The target is the ribosomal processing cysteine protease Prp from Caldicellulosiruptor.

Target sequence: MIEATFLKSRKKGYYKITVKGHSHFAPKGKDIVCSAVSSIVLANVNGCIEILKAEHLLEQKEGYLEFEVLNNNEEVTKGCSLLLQTACLALKEIESQYPKYVKVEVKEDEANI

Starting minibinder sequence: DDDDDEELLALMLAAVQFAYFVKQRFSGGEHEEEARQAYEYVLRIVETGDARKIRRAFREALPLLARLQ

This is the structural model for those sequences.
Amino acid sequence: MIEATFLKSRKKGYYKITVKGHSHFAPKGKDIVCSAVSSIVLANVNGCIEILKAEHLLEQKEGYLEFEVLNNNEEVTKGCSLLLQTACLALKEIESQYPKYVKVEVKEDEANI
Amino acid sequence: DDDDDEELLALMLAAVQFAYFVKQRFSGGEHEEEARQAYEYVLRIVETGDARKIRRAFREALPLLARLQ
């Protein structure tokens, strides 16, 4: 199972994603669920890094990705929030079709909710 | 409202990105034309700006992914 957790706050919007595990939908190299999740997550995370030039923390290893947007100006912060929300909505649609293989959680950071 | 506008924009981007992924996944294969037509269909629905139609079009593209794997 792939588990994706998004954090959002009132100030930053969506600002962090953690992705861990493997879908086990099919053998490695033929796992289209794993490929779809990886493609969506990396496209949007790389958009934050390479296009928006966001200051960030990134940890990536086998079966684990953690990406966090740090303190940035308003334009970069809002752009990263949009890209991470985009990834979240796409993963939720995949979860709806493959609930045994993908789980998506959104947690709101308690600053003033 | 600004929050509703941002969510609609994110949904539109999600639908386009996913439809494009499906199109690329089947590019050059047996189902290439079907995947391309699904991509074009999703683009037309996204242009309506109707969140319910966009979510439905996204969901309709998912069975293609499952059927063609």

All structures and binding outcomes described here are computed predictions, and none rests on experimental measurement.

## Variant 1: P63Q

With P63Q, the variant scores far above the starting design. The Pro63 binder cannot be placed reliably on the target, whereas this one can, although its Gln63, in helix 3, only grazes target Gln97. Proline disrupts helical hydrogen bonding, so the gain probably owes more to a regular helix than to that contact. This variant becomes the working design.

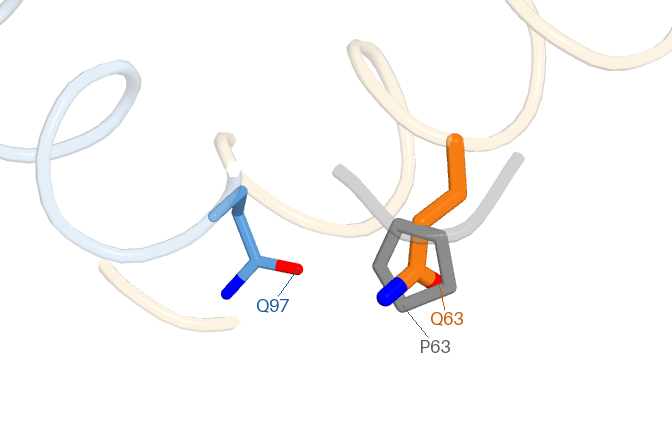
P63Q beside target Gln97, with the old side chain in gray, the new one in orange and the target residue in blue. Only one of the repeated predictions is pictured each time, with dashes for its possible hydrogen bonds; the description keeps to bonds found in a majority of the models.

## Variant 2: E7D and F21Q

Together, E7D and F21Q are far inferior by the score. In helix 1, Asp7 exchanges faint contact with target Gln85 and Leu89 for a hydrogen bond to Gln85. Binder Phe21 lies against target Ser35 and Ser39, while Gln21 keeps only Ser39, bonding to its backbone. The new bonds may be poor compensation for the aromatic ring, but neither swap is isolated.

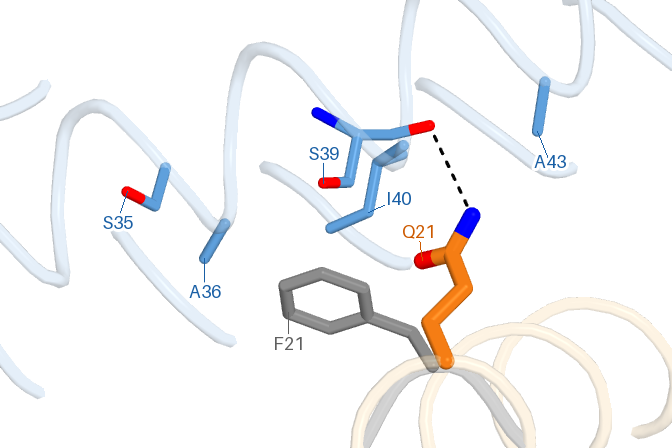
F21Q with target Ser35, Ala36, Ser39, Ile40 and Ala43.

## Variant 3: F18Y

F18Y scores far below the working design. Either ring reaches from helix 1 to target Ala36 and Ile40, but in the variant, binder Leu62 loses contact with target Tyr98. The added hydroxyl may sit poorly on this nonpolar patch and shift the binder.

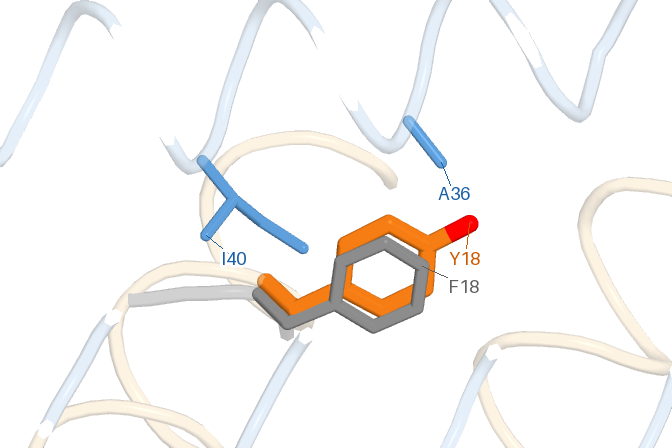
F18Y beside target Ala36 and Ile40.

## Variant 4: L11Q

The L11Q variant is predicted to bind much more weakly. Leu11, in helix 1, only brushes target Leu89, and glutamine actually makes fuller contact with it. The contacts therefore leave the loss unexplained.

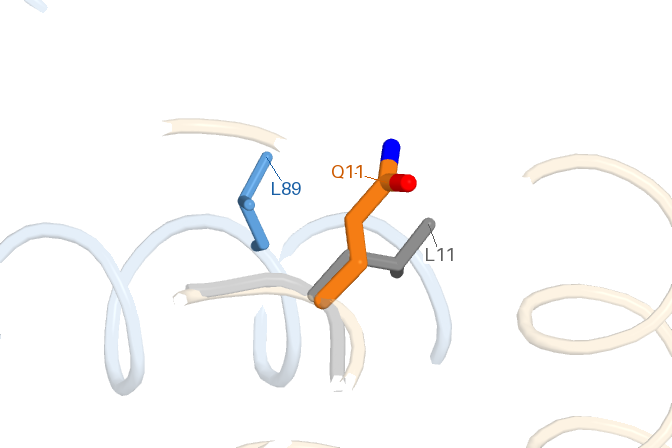
L11Q next to target Leu89.

## Variant 5: Q17N

Q17N leaves the design far inferior by the score. Gln17, in helix 1, forms a hydrogen bond with target Asn44, whereas Asn17 merely skims target Thr86. Asparagine carries the same amide on a side chain one carbon shorter, which suggests that reaching Asn44 is what matters.

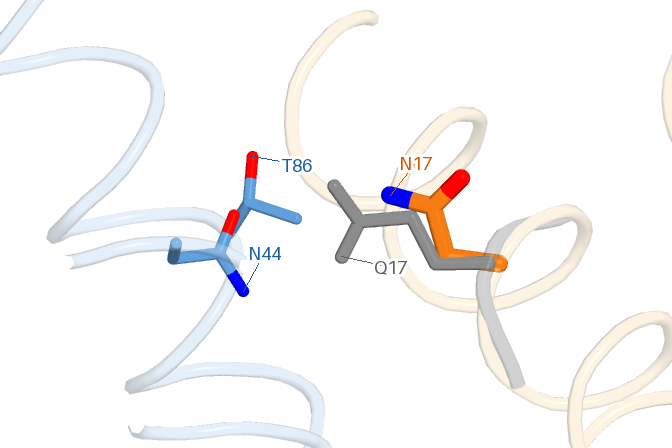
Q17N with target Asn44 and Thr86.

## Variant 6: Q17L and R25Y

Combining Q17L with R25Y gives a variant that scores far below the working design and has no reliable placement. Previously, binder Gln17 bonds to target Asn44 and binder Arg25 lightly meets target Ser35. Leucine cannot make that hydrogen bond, a plausible cause, though Tyr25 may contribute.

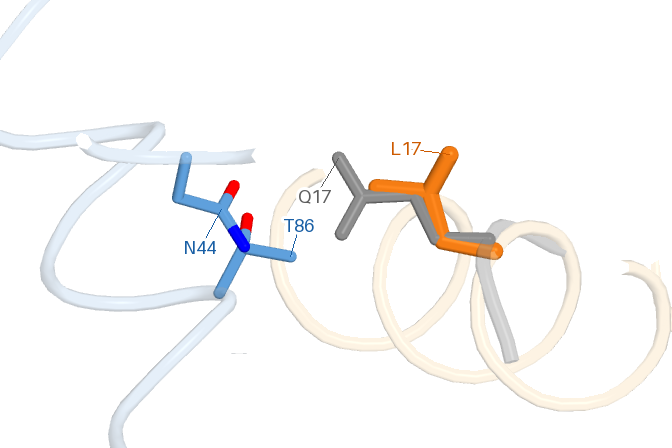
Q17L near target Asn44 and Thr86.

## Variant 7: L9M and Q17V

Predicted binding is much weaker with L9M and Q17V, and the binder's position becomes uncertain. In the working design, Leu9 rests on target Leu82 and Gln17 bonds to target Asn44. Valine lacks an amide and is a poorer helix former, but its effect cannot be separated from that of methionine.

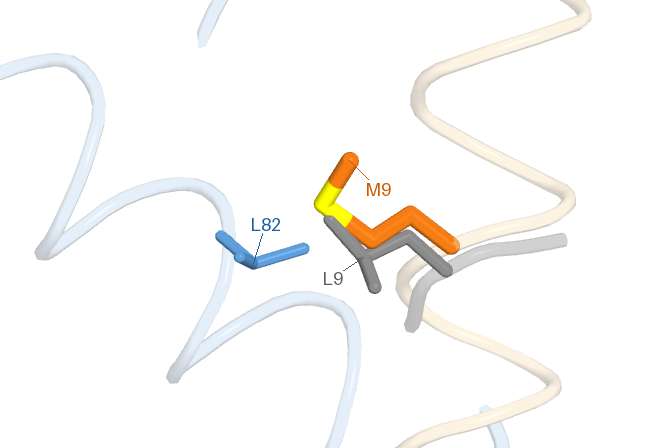
L9M beside target Leu82.

## Variant 8: E7Q

E7Q alone scores far below the working design. Glutamate and glutamine at this binder position both make only marginal contact with target Gln85 and Leu89, so the contacts offer no explanation. The negative charge might help stabilize the N-terminal end of helix 1, although the earlier pair containing Asp7 keeps that charge and also loses.

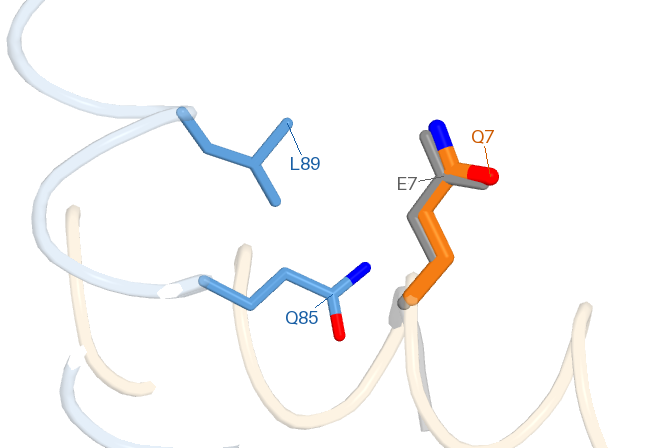
E7Q with target Gln85 and Leu89.

## Variant 9: R55Q

By the score, R55Q is far inferior. Arg55, in helix 3, lies along target Glu93, which Gln55 hardly reaches. A long, positively charged side chain probably suits this acidic neighbor better than a shorter, neutral one.

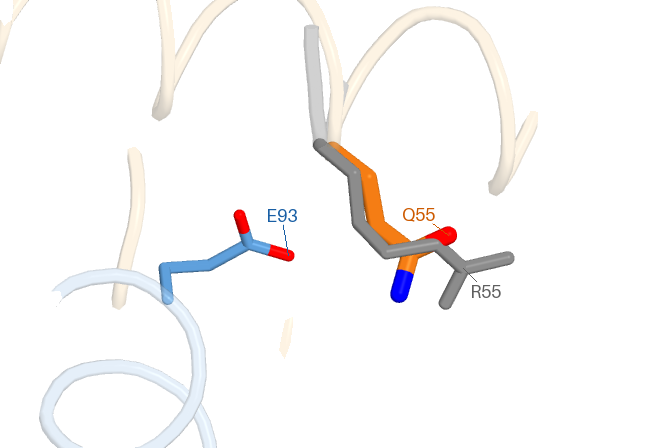
R55Q next to target Glu93.

## Variant 10: Q17L and F18V

The variant carrying Q17L and F18V is expected to bind far more weakly, and no dependable arrangement of the complex emerges. The swaps remove both the amide that bonds to target Asn44 and the ring that covers target Ala36 and Ile40. Either loss could unseat the middle of helix 1.

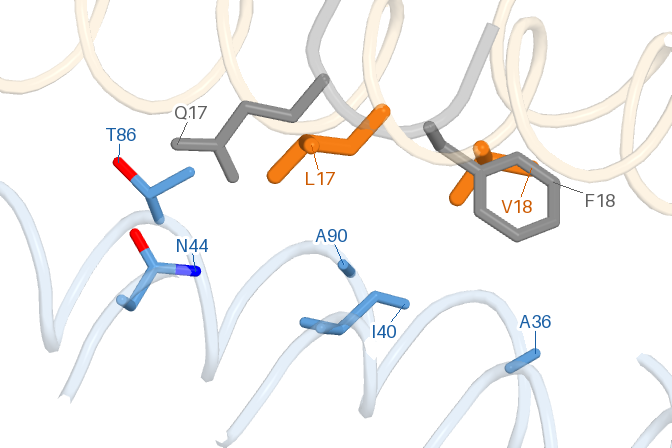
F18V and Q17L among target Ala36, Ile40, Asn44, Thr86 and Ala90.

## Variant 11: A14E and F21I

A14E with F21I scores far below the working design, again without a trustworthy placement. Before the swaps, binder Ala14 sits against target Thr86 and Ala90, and binder Phe21 against target Ser35 and Ser39. Glutamate may force bulk and charge into a tight space, while isoleucine may cover less surface than the ring. Their separate effects are unknown.

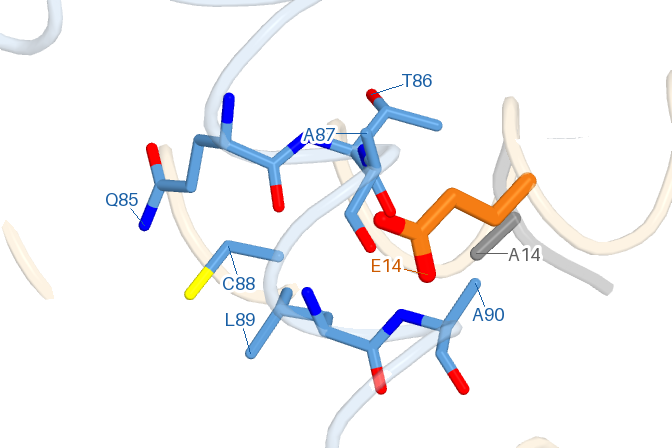
A14E, with the variant overlaid on the earlier design's pose, near target Gln85 through Ala90.

## Variant 12: E6Q and A66E

With E6Q and A66E, the design is predicted to bind more tightly. In helix 1, Glu6 only grazes target Leu82 and Gln85, whereas Gln6 rests on Leu82 and hydrogen-bonds to target Ser81 and Gln85. In helix 3, Ala66 scarcely reaches target Ile32 and Tyr98, whereas the longer Glu66 lies against both and hydrogen-bonds to the tyrosine. Either set of new contacts could account for the gain. Both swaps join P63Q in the working design.

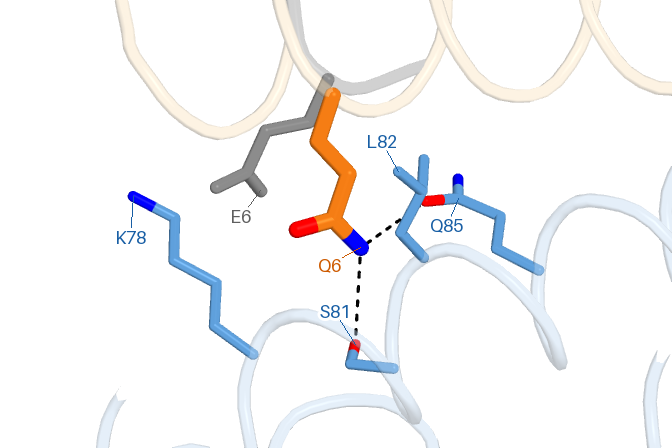
E6Q with target Lys78, Ser81, Leu82 and Gln85.

## Variant 13: F58W and L65I

The pair F58W and L65I scores far below the new working design. In helix 3, position 58 still meets target Ala90 and Glu93, and position 65 still meets target Ile32. However, binder Arg55 no longer lies against Glu93. The larger tryptophan may displace it, or the branched isoleucine may disturb the helix.

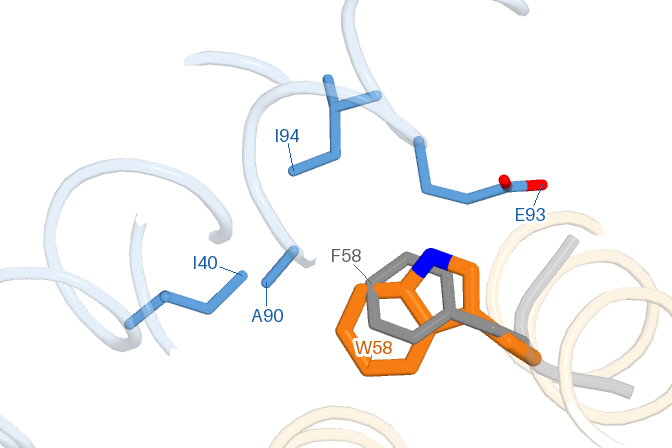
F58W among target Ile40, Ala90, Glu93 and Ile94.

## Variant 14: Q63E and E66L

Modelled binding is much weaker after Q63E and E66L. Binder position 63 remains in slight contact with target Gln97. Leu66 stays against target Tyr98 but gives up the hydrogen bond and the contact with target Ile32. Elsewhere, binder Arg25 gains contact with Ile32 and binder Phe18 loses target Ala36. The missing bond is a likely factor, though the new charge at 63 may also matter.

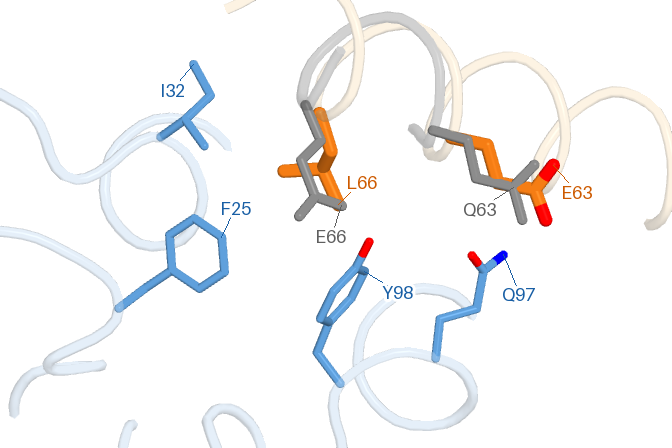
E66L and Q63E with target Phe25, Ile32, Gln97 and Tyr98.

## Variant 15: E7R and Q69E

E7R and Q69E produce a variant far inferior by the score. Position 7 still brushes target Gln85 and Leu89, and position 69, in the binder's terminal loop, still rests on target Ile32. Binder Gln6, however, loses its bonds to target Ser81 and Gln85 and its contact with Leu82. Reversing the adjacent charge might be responsible, but the pair does not establish this.

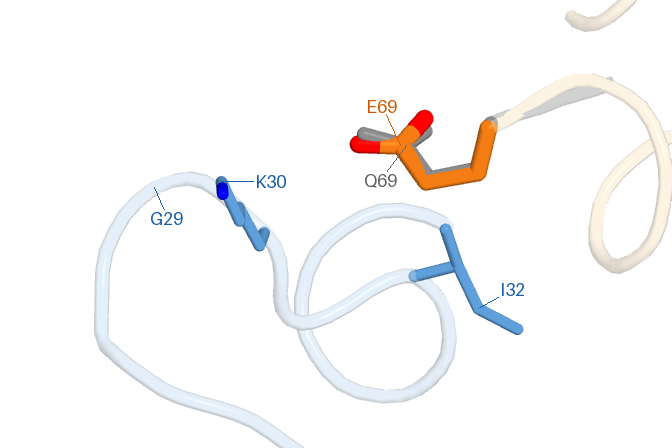
Q69E near target Gly29, Lys30 and Ile32.

## Variant 16: A10L

A10L scores far below the working design. Ala10, in helix 1, fits against target Gln85 and Thr86, while Leu10 meets target Leu82, Gln85 and Leu89. Its neighbors suffer: binder Gln6 loses target Ser81 and Leu82, and binder Leu13 loses Thr86. The extra bulk appears to prop the helix away from the surface.

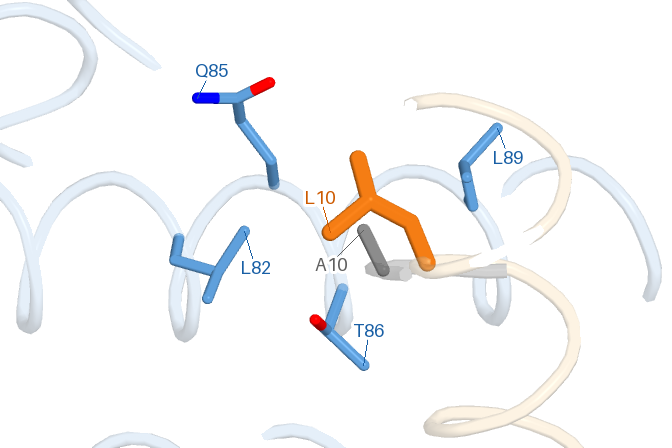
A10L with target Leu82, Gln85, Thr86 and Leu89.

## Variant 17: E7T and L62K

With E7T and L62K, predicted binding is far weaker and the binder has no convincing placement. Binder Leu62 had nestled among target Ile94, Gln97 and Tyr98, a largely nonpolar setting that probably disfavors charged lysine. Binder Glu7 had only skimmed target Gln85 and Leu89, but given the E7Q result, its replacement may also contribute.

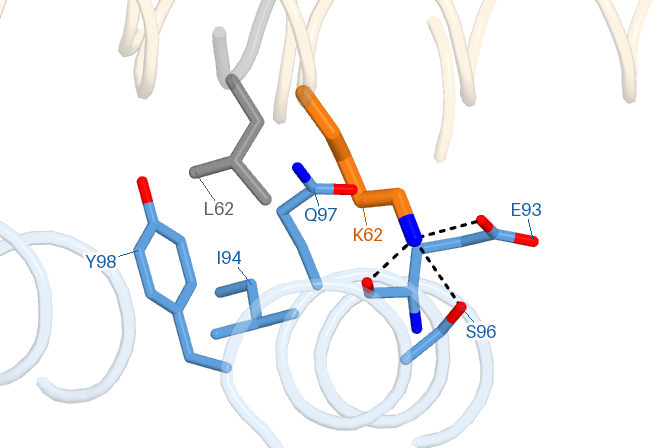
L62K among target Glu93, Ile94, Ser96, Gln97 and Tyr98.

## What the target wants from a binder

The best design overall is variant 12, which carries E6Q, P63Q and A66E. It scores far above the start, and its interface is predicted with confidence.

Final sequence: DDDDDQELLALMLAAVQFAYFVKQRFSGGEHEEEARQAYEYVLRIVETGDARKIRRAFREALQLLERLQ

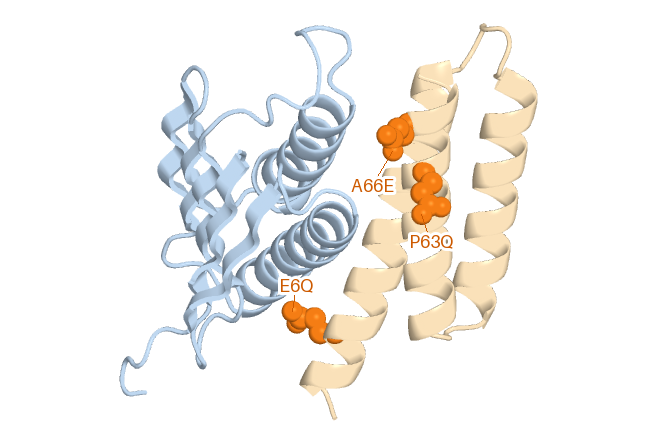
The final complex, with the target in pale blue, the binder in pale orange and side chains that differ from the start as orange spheres.

Along binder helix 1, the predictions favor amides long enough to reach their partners: Gln17 for target Asn44, and Gln6 for target Ser81 and Gln85. Small side chains suit the closest approach, with Ala10 against target Gln85 and Thr86 and Ala14 against target Ala90. Binder Leu9 and Leu13 cover target Leu82, while Phe18 and Phe21 spread over target Ser35, Ala36, Ser39 and Ile40. Binder Glu7 and Leu11 are also preferred, for reasons their slight contacts do not reveal.

Along binder helix 3, the favored design has glutamine in place of proline at 63, and Arg55 and Arg59 form salt bridges with target Glu93. Hydrophobic Phe58 meets target Ala90 and Glu93, and Leu62 meets target Ile94, Gln97 and Tyr98. Binder Leu65, Glu66 and the terminal Gln69 gather around target Ile32, with Glu66 also bonding to Tyr98.

Single swaps argue against enlarging Ala10, shortening Gln17, adding a hydroxyl to Phe18, or putting glutamine at 7, 11 or 55. More tentatively, because the evidence comes from paired swaps, the predictions disfavor charge at 14 or 62, nonpolar residues at 17 or 66, and loss of the aromatic ring at 21.